Engineer: How does a small protein cover an exposed hydrophobic patch that is ringed by positive charge? That is the problem at this site on the C-terminal domain of dihydroxyacetone kinase from Bacillota, where phenylalanines and methionines lie among lysines and an arginine.

The target sequence is: MQLTANDFVRLFQAWTEIINNNKDYLIKLDAIAGDGDLGLALTDGFNAVMASLEKAETDDIGMLFFQAGKTMSVYAPSSLGTLIAFGLMDAGKSMKGNKVISGCDLSVLLEEFESAIMKRGKAKPGEKTFLDGFDPAVCVLKAATSEDEIPAALRSAAMEAHHGAMSTVGMLAKYGRIAVRGEDSRQILDPGAVVASLMITALAETFAH

The starting minibinder, 67 residues long, is: MEYNLEELKALVRKWWKENDGSYELAEDDFQKRFPNVPEADVQEVVFLVDGGDFTEENFLRVKKLAQ

The two are predicted to dock like this:
Amino acid sequence: MQLTANDFVRLFQAWTEIINNNKDYLIKLDAIAGDGDLGLALTDGFNAVMASLEKAETDDIGMLFFQAGKTMSVYAPSSLGTLIAFGLMDAGKSMKGNKVISGCDLSVLLEEFESAIMKRGKAKPGEKTFLDGFDPAVCVLKAATSEDEIPAALRSAAMEAHHGAMSTVGMLAKYGRIAVRGEDSRQILDPGAVVASLMITALAETFAH
Amino acid sequence: MEYNLEELKALVRKWWKENDGSYELAEDDFQKRFPNVPEADVQEVVFLVDGGDFTEENFLRVKKLAQ
């Protein structure tokens, strides 16, 4: 598997589509314990990213991701939108100068994205956040050591991301407005983890062929 | 401060080398020198100087952000 900047434009389009298709669902989930703005903020952010990337004339994967992250930071000013924006910028820093990467390099890209979110959000897996839907996918992709394994690993990553997001039911919320609910927060599915699961699903649908 | 393009390129390359080519060190140093620049713009400035990727447009953008 050899991935170019155009392949990642397709990924950003797939992310934009899956977030738009789930906009109302994300609004409903976020409204249970949050502001109800998550679906709107992320659709605004990804729509702006697609408009920006359609005008871009770069074959540099790092430049593409950094531009996407900078655009997201302006147009999705929610807590999660800001974290995703800095994740995209750090992924961009890690890939700058690369015109082609392998399917095995996807784990490096996702690790850089995740590391930025962990550092800025001061959170880790198991704390009822985006990371609970995202980290299982990173683990699956890191375990794939050959290009032949990547399509199956992507499909497995999407399944594990879904299971990780669903597992946030039962977790005590540590962060955000939901944390005010104490033990009642255990009943609530984390909308950030669902966003992560949707993003990994779109990743697998784009590249697991 | 007024620099021609070649002088600015030389200062930027020296500065990048003094920060060991590290995003973290360079971002921290730039932010300390220009405390009112938003963090995302600081990261963009450092990103543009990484690897010496100096188009005239990128240089004008860096110069504008450094004011």

Analyst: Every structure and binding outcome here comes from computation, not experiment. The binder's third helix lies across the target's M63, F66 and F86, and its second helix reaches the target's K93. Each mutant is built on and compared with the baseline, the best design so far.

Engineer: Does E39→S + E44→D + D50→P favour binding or disfavour it?

Analyst: It strongly disfavours predicted binding, and no reliable pose emerges. In the baseline, the binder's E39 and E44 form salt bridges with the target's R120 and K70, while D50 has a backbone hydrogen bond with the target's K96. Serine drops a charge, aspartate shortens the reach and proline may distort the third helix, but their effects cannot be separated.

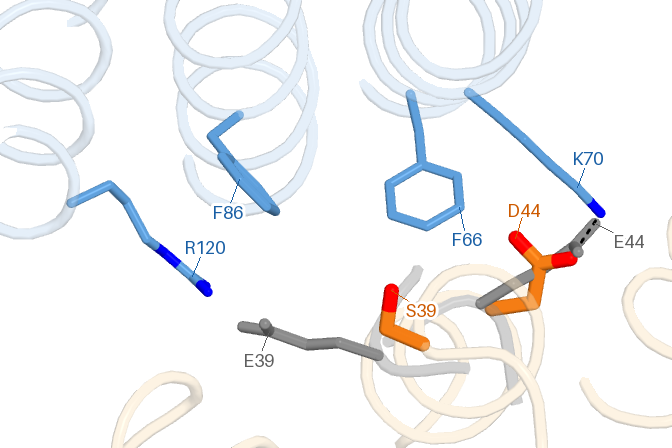
E44→D and E39→S near the target's F66, K70, F86 and R120, with old side chains gray, new ones orange and target residues blue. Each close-up shows one of several predicted models, with close polar atoms joined by dashes; the text counts only contacts that most of the models share.

Engineer: Would Y23→D strengthen the binder's grip?

Analyst: No, the predicted grip is far weaker. Y23, on the binder's second helix, rests against the target's K93, and the mutant has no dependable placement. Aspartate could in principle pair with lysine, so the result suggests that a broad ring against the lysine's carbon chain matters more here than charge.

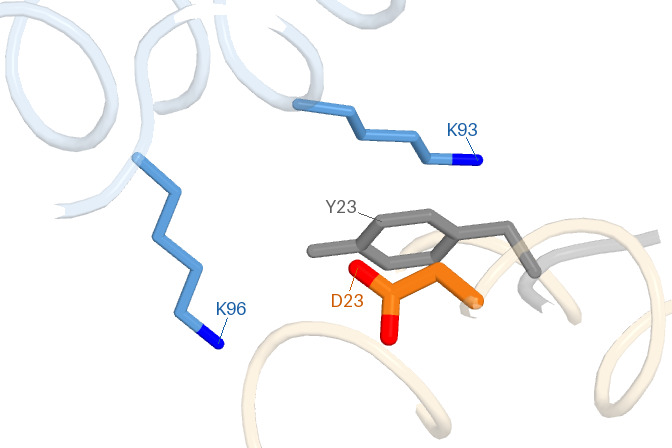
Y23→D beside the target's K93 and K96.

Engineer: I'm curious whether D41→Y + F47→L leaves the target bound more firmly.

Analyst: No, much less firmly in the prediction, with no clear pose. On the binder's third helix, D41 pairs with the target's K70, and F47 nestles among the target's M63, F66, K93 and K96. Losing either the charge or the aromatic ring could be responsible.

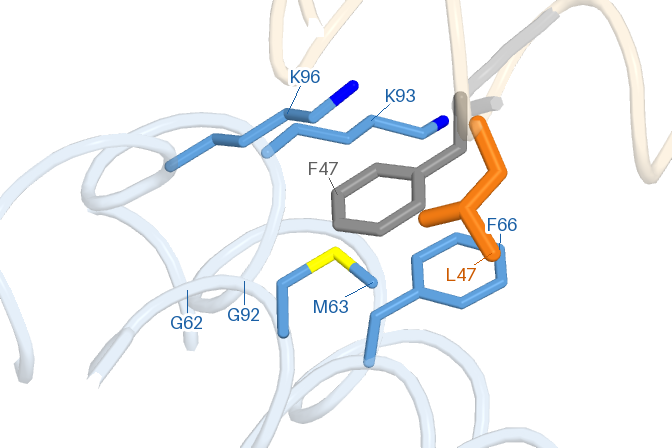
F47→L, with the mutant laid onto the earlier pose, among the target's M63, F66, K93 and K96.

Engineer: Does E44→L help binding or hurt it?

Analyst: It hurts predicted binding badly. The binder's E44 both touches the target's F66 and forms a salt bridge with its K70. Leucine might suit the phenylalanine but cannot pair with the lysine, which plausibly explains why no convincing complex appears.

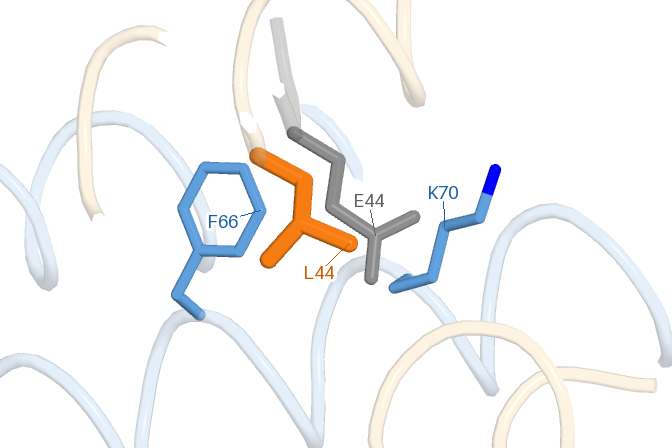
E44→L beside the target's F66 and K70.

Engineer: Would N4→T tighten the hold on the target?

Analyst: Yes, the modelled hold is far stronger, and this becomes the baseline. Neither residue at this binder loop position has a steady target contact. Elsewhere, the binder's E24 gains a salt bridge to the target's K119, and its Q43 and F47 gain contacts with the target's M89 and G92, respectively. The contacts do not reveal how threonine brings that about.

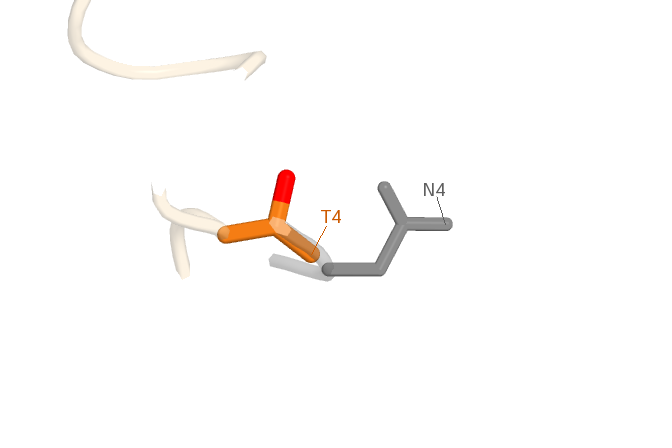
N4→T, with the old binder laid onto the new pose and no target residue close enough to draw.

Engineer: Is the target bound more firmly with D53→E?

Analyst: No, about as firmly, by prediction, so the baseline keeps D53. Either acid in this binder loop leans on the target's M63, and the extra methylene seems to add nothing.

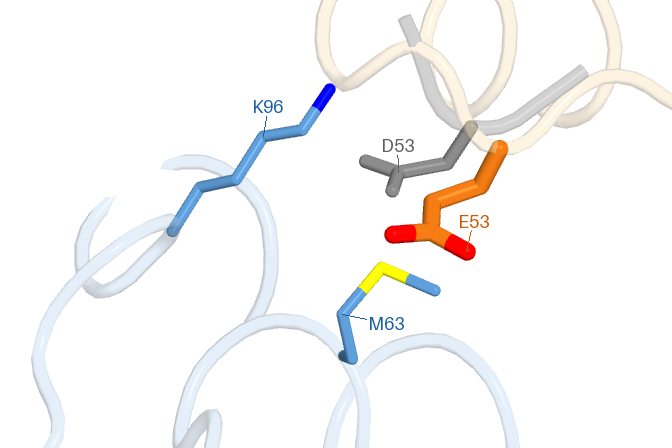
D53→E near the target's M63 and K96.

Engineer: Does Q43→L favour binding or disfavour it?

Analyst: It disfavours predicted binding. Q43, on the binder's third helix, touches the target's F86 and M89 and hydrogen-bonds to its K93. Leucine keeps those hydrophobic contacts and adds the target's F66, but gives up the hydrogen bond. The extra packing apparently does not pay for placing similar bulk there without a polar tip.

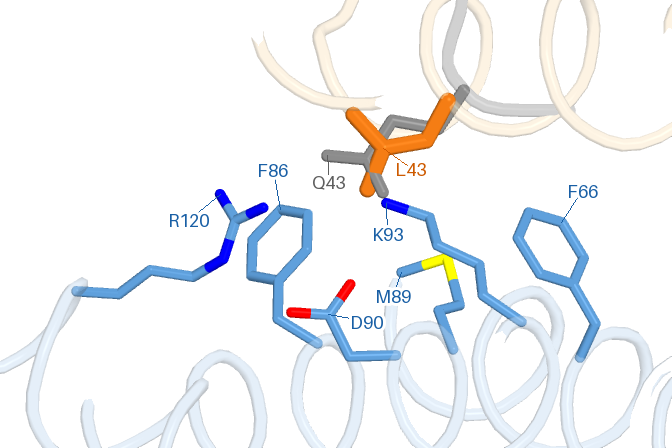
Q43→L among the target's F66, F86, M89 and K93.

Engineer: Would Y23→D + A40→Q strengthen the grip?

Analyst: No, the computed grip weakens greatly. The binder's D23 loses the contact that tyrosine makes with the target's K93. On the third helix, the binder's A40 sits against the target's K70, F86 and M89, and glutamine trades F86 for the target's S73. Y23→D is already damaging alone, so glutamine's share is uncertain.

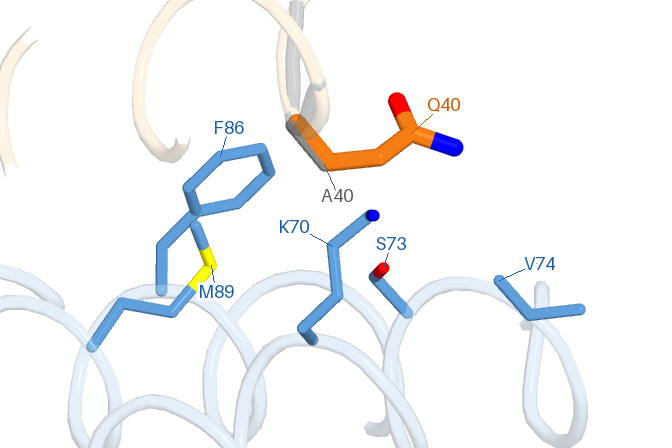
A40→Q near the target's K70, S73, F86 and M89.

Engineer: I wonder whether E39→D + Q43→F holds the target more firmly than the baseline does.

Analyst: No, it is predicted to hold far less firmly, without a trustworthy pose. The binder's E39 lies against the target's F86 and reaches its R120, which a shorter acid may not manage. Phenylalanine cannot make Q43's hydrogen bond to the target's K93 and may crowd the interface. Either could account for the loss.

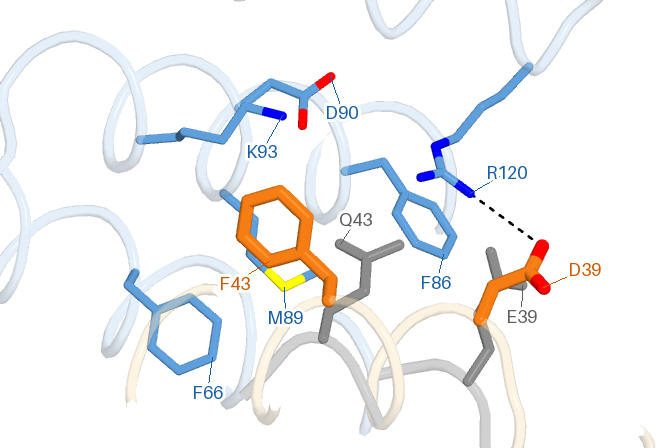
Q43→F and E39→D near the target's F86, M89, K93 and R120.

Engineer: Does Y23→L + A40→S + F47→Y work for binding or against it?

Analyst: Heavily against it, in the prediction. The binder's S40 gains a hydrogen bond to the target's S73, and its Y47 bonds to the backbone of the target's G62 and M63. However, L23 loses the target's K93 and S40 loses its F86, while the binder's E44 stops bridging to the target's K70 and D53 leaves the target's M63. New hydrogen bonds apparently need not repay lost packing and charge pairing.

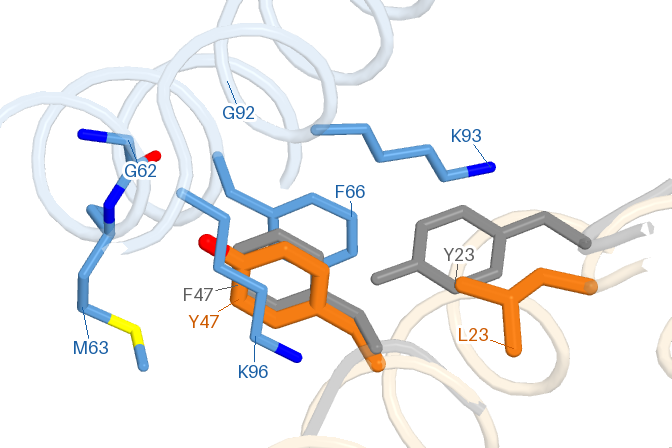
F47→Y and Y23→L with the target's G62, M63, F66, K93 and K96.

Engineer: Would E39→Y + E44→R + L48→W give a stronger grip?

Analyst: No, a far weaker one is expected, and the binder finds no settled position. These third-helix mutations remove the acids that pair with the target's R120 and K70, and arginine may repel that lysine. Tryptophan also adds bulk where the binder's L48 meets the target's M63. No single culprit is isolated.

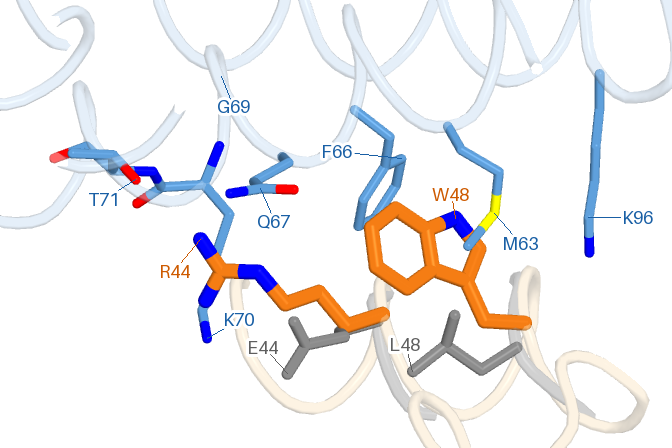
L48→W and E44→R, with the mutant laid onto the earlier pose, near the target's M63, F66 and K70.

Engineer: Does A40→I + D50→N leave the target more firmly bound?

Analyst: No, much less firmly, as modelled, and the pose is unresolved. The binder's A40 fits against the target's K70, F86 and M89, whereas its D50 only grazes the target's K96 in this baseline. Crowding by the branched isoleucine is a reasonable guess, though the lost charge may contribute.

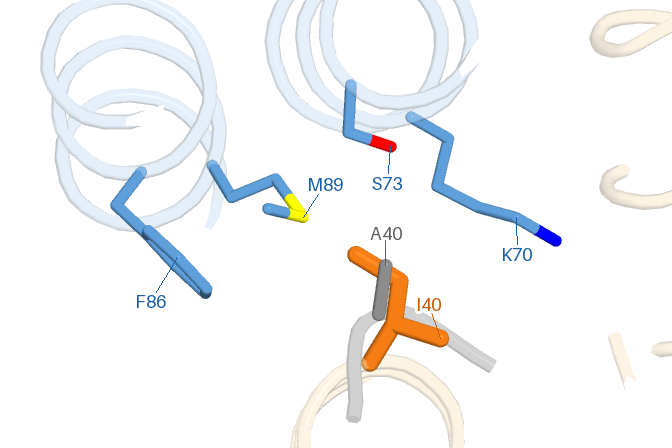
A40→I among the target's K70, S73, F86 and M89.

Engineer: Does W16→L + E24→D favour binding or disfavour it?

Analyst: It favours predicted binding, and both mutations join the baseline. Position 16, on the binder's first helix, has no steady target contact before or after. On its second helix, D24 keeps the salt bridge that E24 makes with the target's K119. A shorter acid might lose less freedom on pairing, or leucine might adjust the binder's own packing, but the contacts leave the gain unexplained.

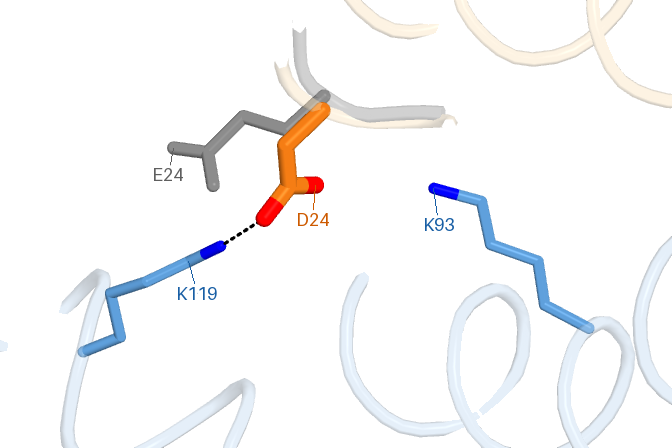
E24→D near the target's K93 and K119.

Engineer: Would R61→F strengthen the hold?

Analyst: No, it sharply weakens the predicted hold. R61, on the binder's fourth helix, lies close to the target's K70, so removing a like charge looks attractive. Yet phenylalanine makes no lasting target contact, and the binder's A40 loses the target's M89. Arginine may help organise the binder's nearby acids, though that is only an inference.

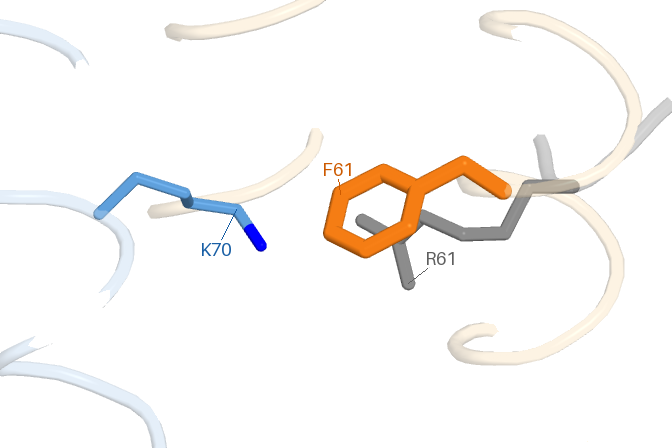
R61→F near the target's K70.

Engineer: I'm curious whether E27→I + A40→M binds the target more firmly.

Analyst: No, far less firmly by computation, with no credible pose. Isoleucine removes the salt bridge between E27, on the binder's second helix, and the target's K93. Methionine puts a long side chain where alanine fits against the target's K70, F86 and M89. Both are plausible costs.

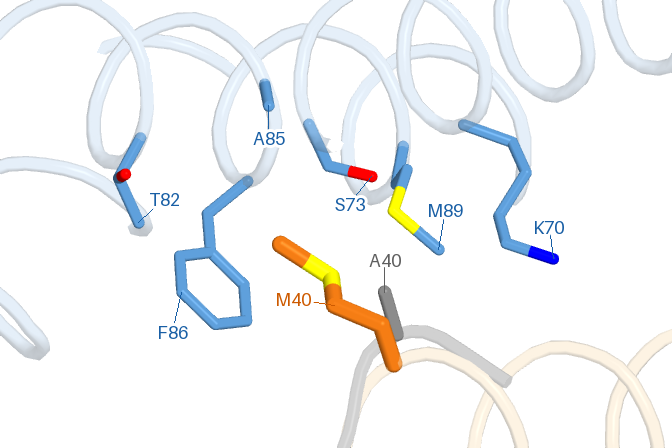
A40→M among the target's K70, S73, F86 and M89.

Engineer: Does L25→K + Q43→A + D50→K help binding or hurt it?

Analyst: It helps predicted binding, and all three enter the baseline. The binder's position 25, on the second helix, has no steady target contact either way. A43 only brushes the target's F66 and K93, giving up glutamine's packing and hydrogen bond, so that bond is dispensable here. K50 loses aspartate's faint contact with the target's K96.

That lysine now forms a salt bridge with the binder's D53 and loses its backbone hydrogen bond with the binder's F47, while the binder's A40 leaves the target's M89. Removing the acid at 50 may free the lysine for its new partner, but no mutation can take the credit alone.

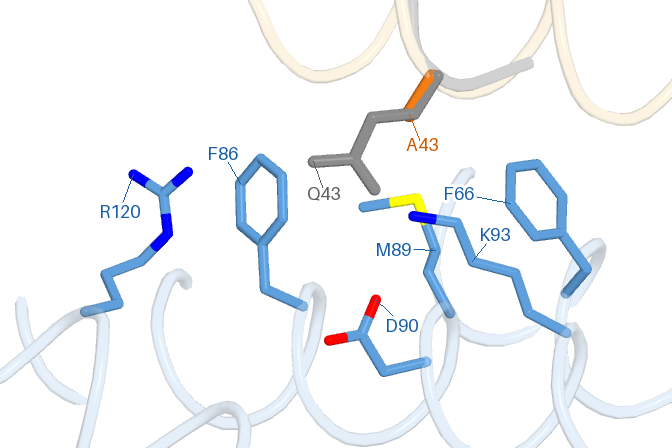
Q43→A among the target's F66, F86, M89 and K93.

Engineer: Would E27→M + L48→Q tighten the grip?

Analyst: No, the expected grip is much weaker, and no reliable arrangement emerges. Methionine cannot replace the salt bridge from the binder's E27 to the target's K93, and glutamine puts a polar group where the binder's L48 touches the target's M63. Either mismatch could matter.

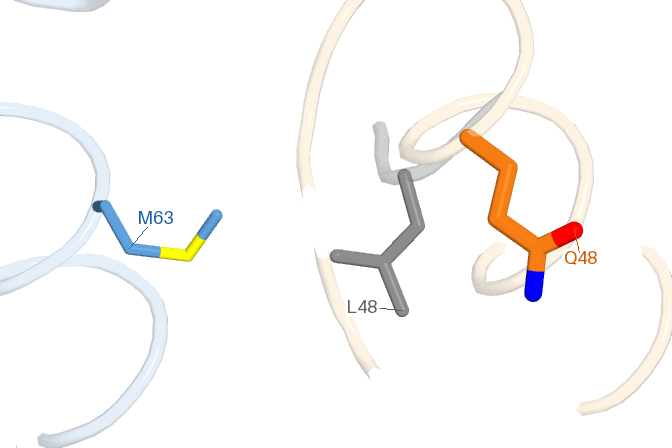
L48→Q, with the mutant laid onto the earlier pose, beside the target's M63.

Engineer: Is the target held more firmly with F47→L alone?

Analyst: No, far less firmly in the prediction. Leucine still touches the target's M63, F66, K93 and K96, but the surroundings shift. The binder's A40 trades the target's K70 for M89, and its A43 settles against the target's F66. Its D53 leaves the target's M63, and its D24 comes near the target's D90, a like charge. The larger, flat ring probably sets how the whole binder sits.

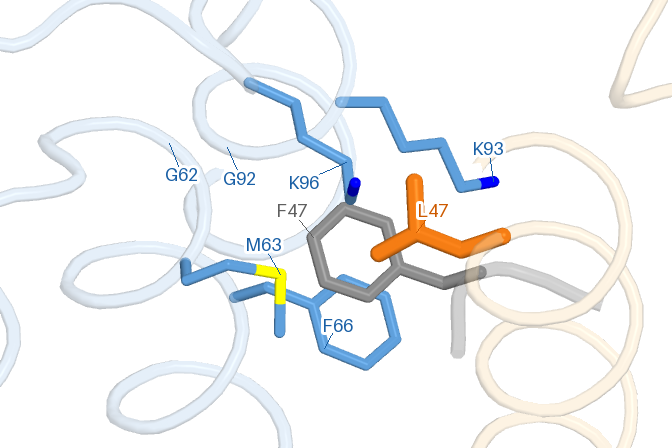
F47→L among the target's M63, F66, K93 and K96.

Engineer: Which design comes out best overall?

Analyst: The one carrying N4→T + W16→L + E24→D + L25→K + Q43→A + D50→K. Its predicted binding is far better than the starting design's, and its interface is modelled with confidence.

Its sequence is: MEYTLEELKALVRKWLKENDGSYDKAEDDFQKRFPNVPEADVAEVVFLVKGGDFTEENFLRVKKLAQ

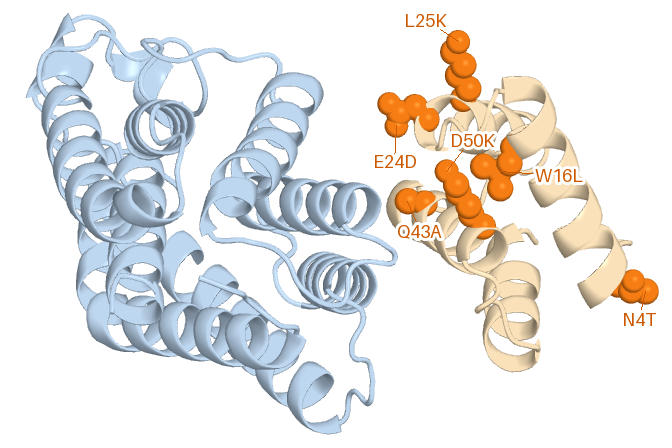
The whole final complex, with the target pale blue, the binder pale orange and side chains that differ from the start as orange spheres.

Engineer: So what does this target want from a binder?

Analyst: The predictions favour a helix that covers the hydrophobic patch, surrounded by acids that meet the positive rim. The binder's F47 supplies a phenyl ring against the target's M63 and F66, with L48 adding hydrophobic contact beside it, and its Y23 lays an aromatic side chain against the target's K93. Among the binder's acids, D24 pairs with the target's K119, E27 with its K93, E39 with its R120, D41 and E44 with its K70, and D53 with its K96.

Single mutations argue most clearly for keeping the binder's Y23, E44 and F47, and also R61 despite its apparent repulsion. The case for the other acids and L48 rests mainly on contacts and combined mutations. Alanine appears to suit binder positions 40 and 43, although that evidence also comes from combinations. The predictions disfavour trading salt bridges for hydrophobic bulk, shrinking the contacting aromatics and, less certainly, crowding those two small positions.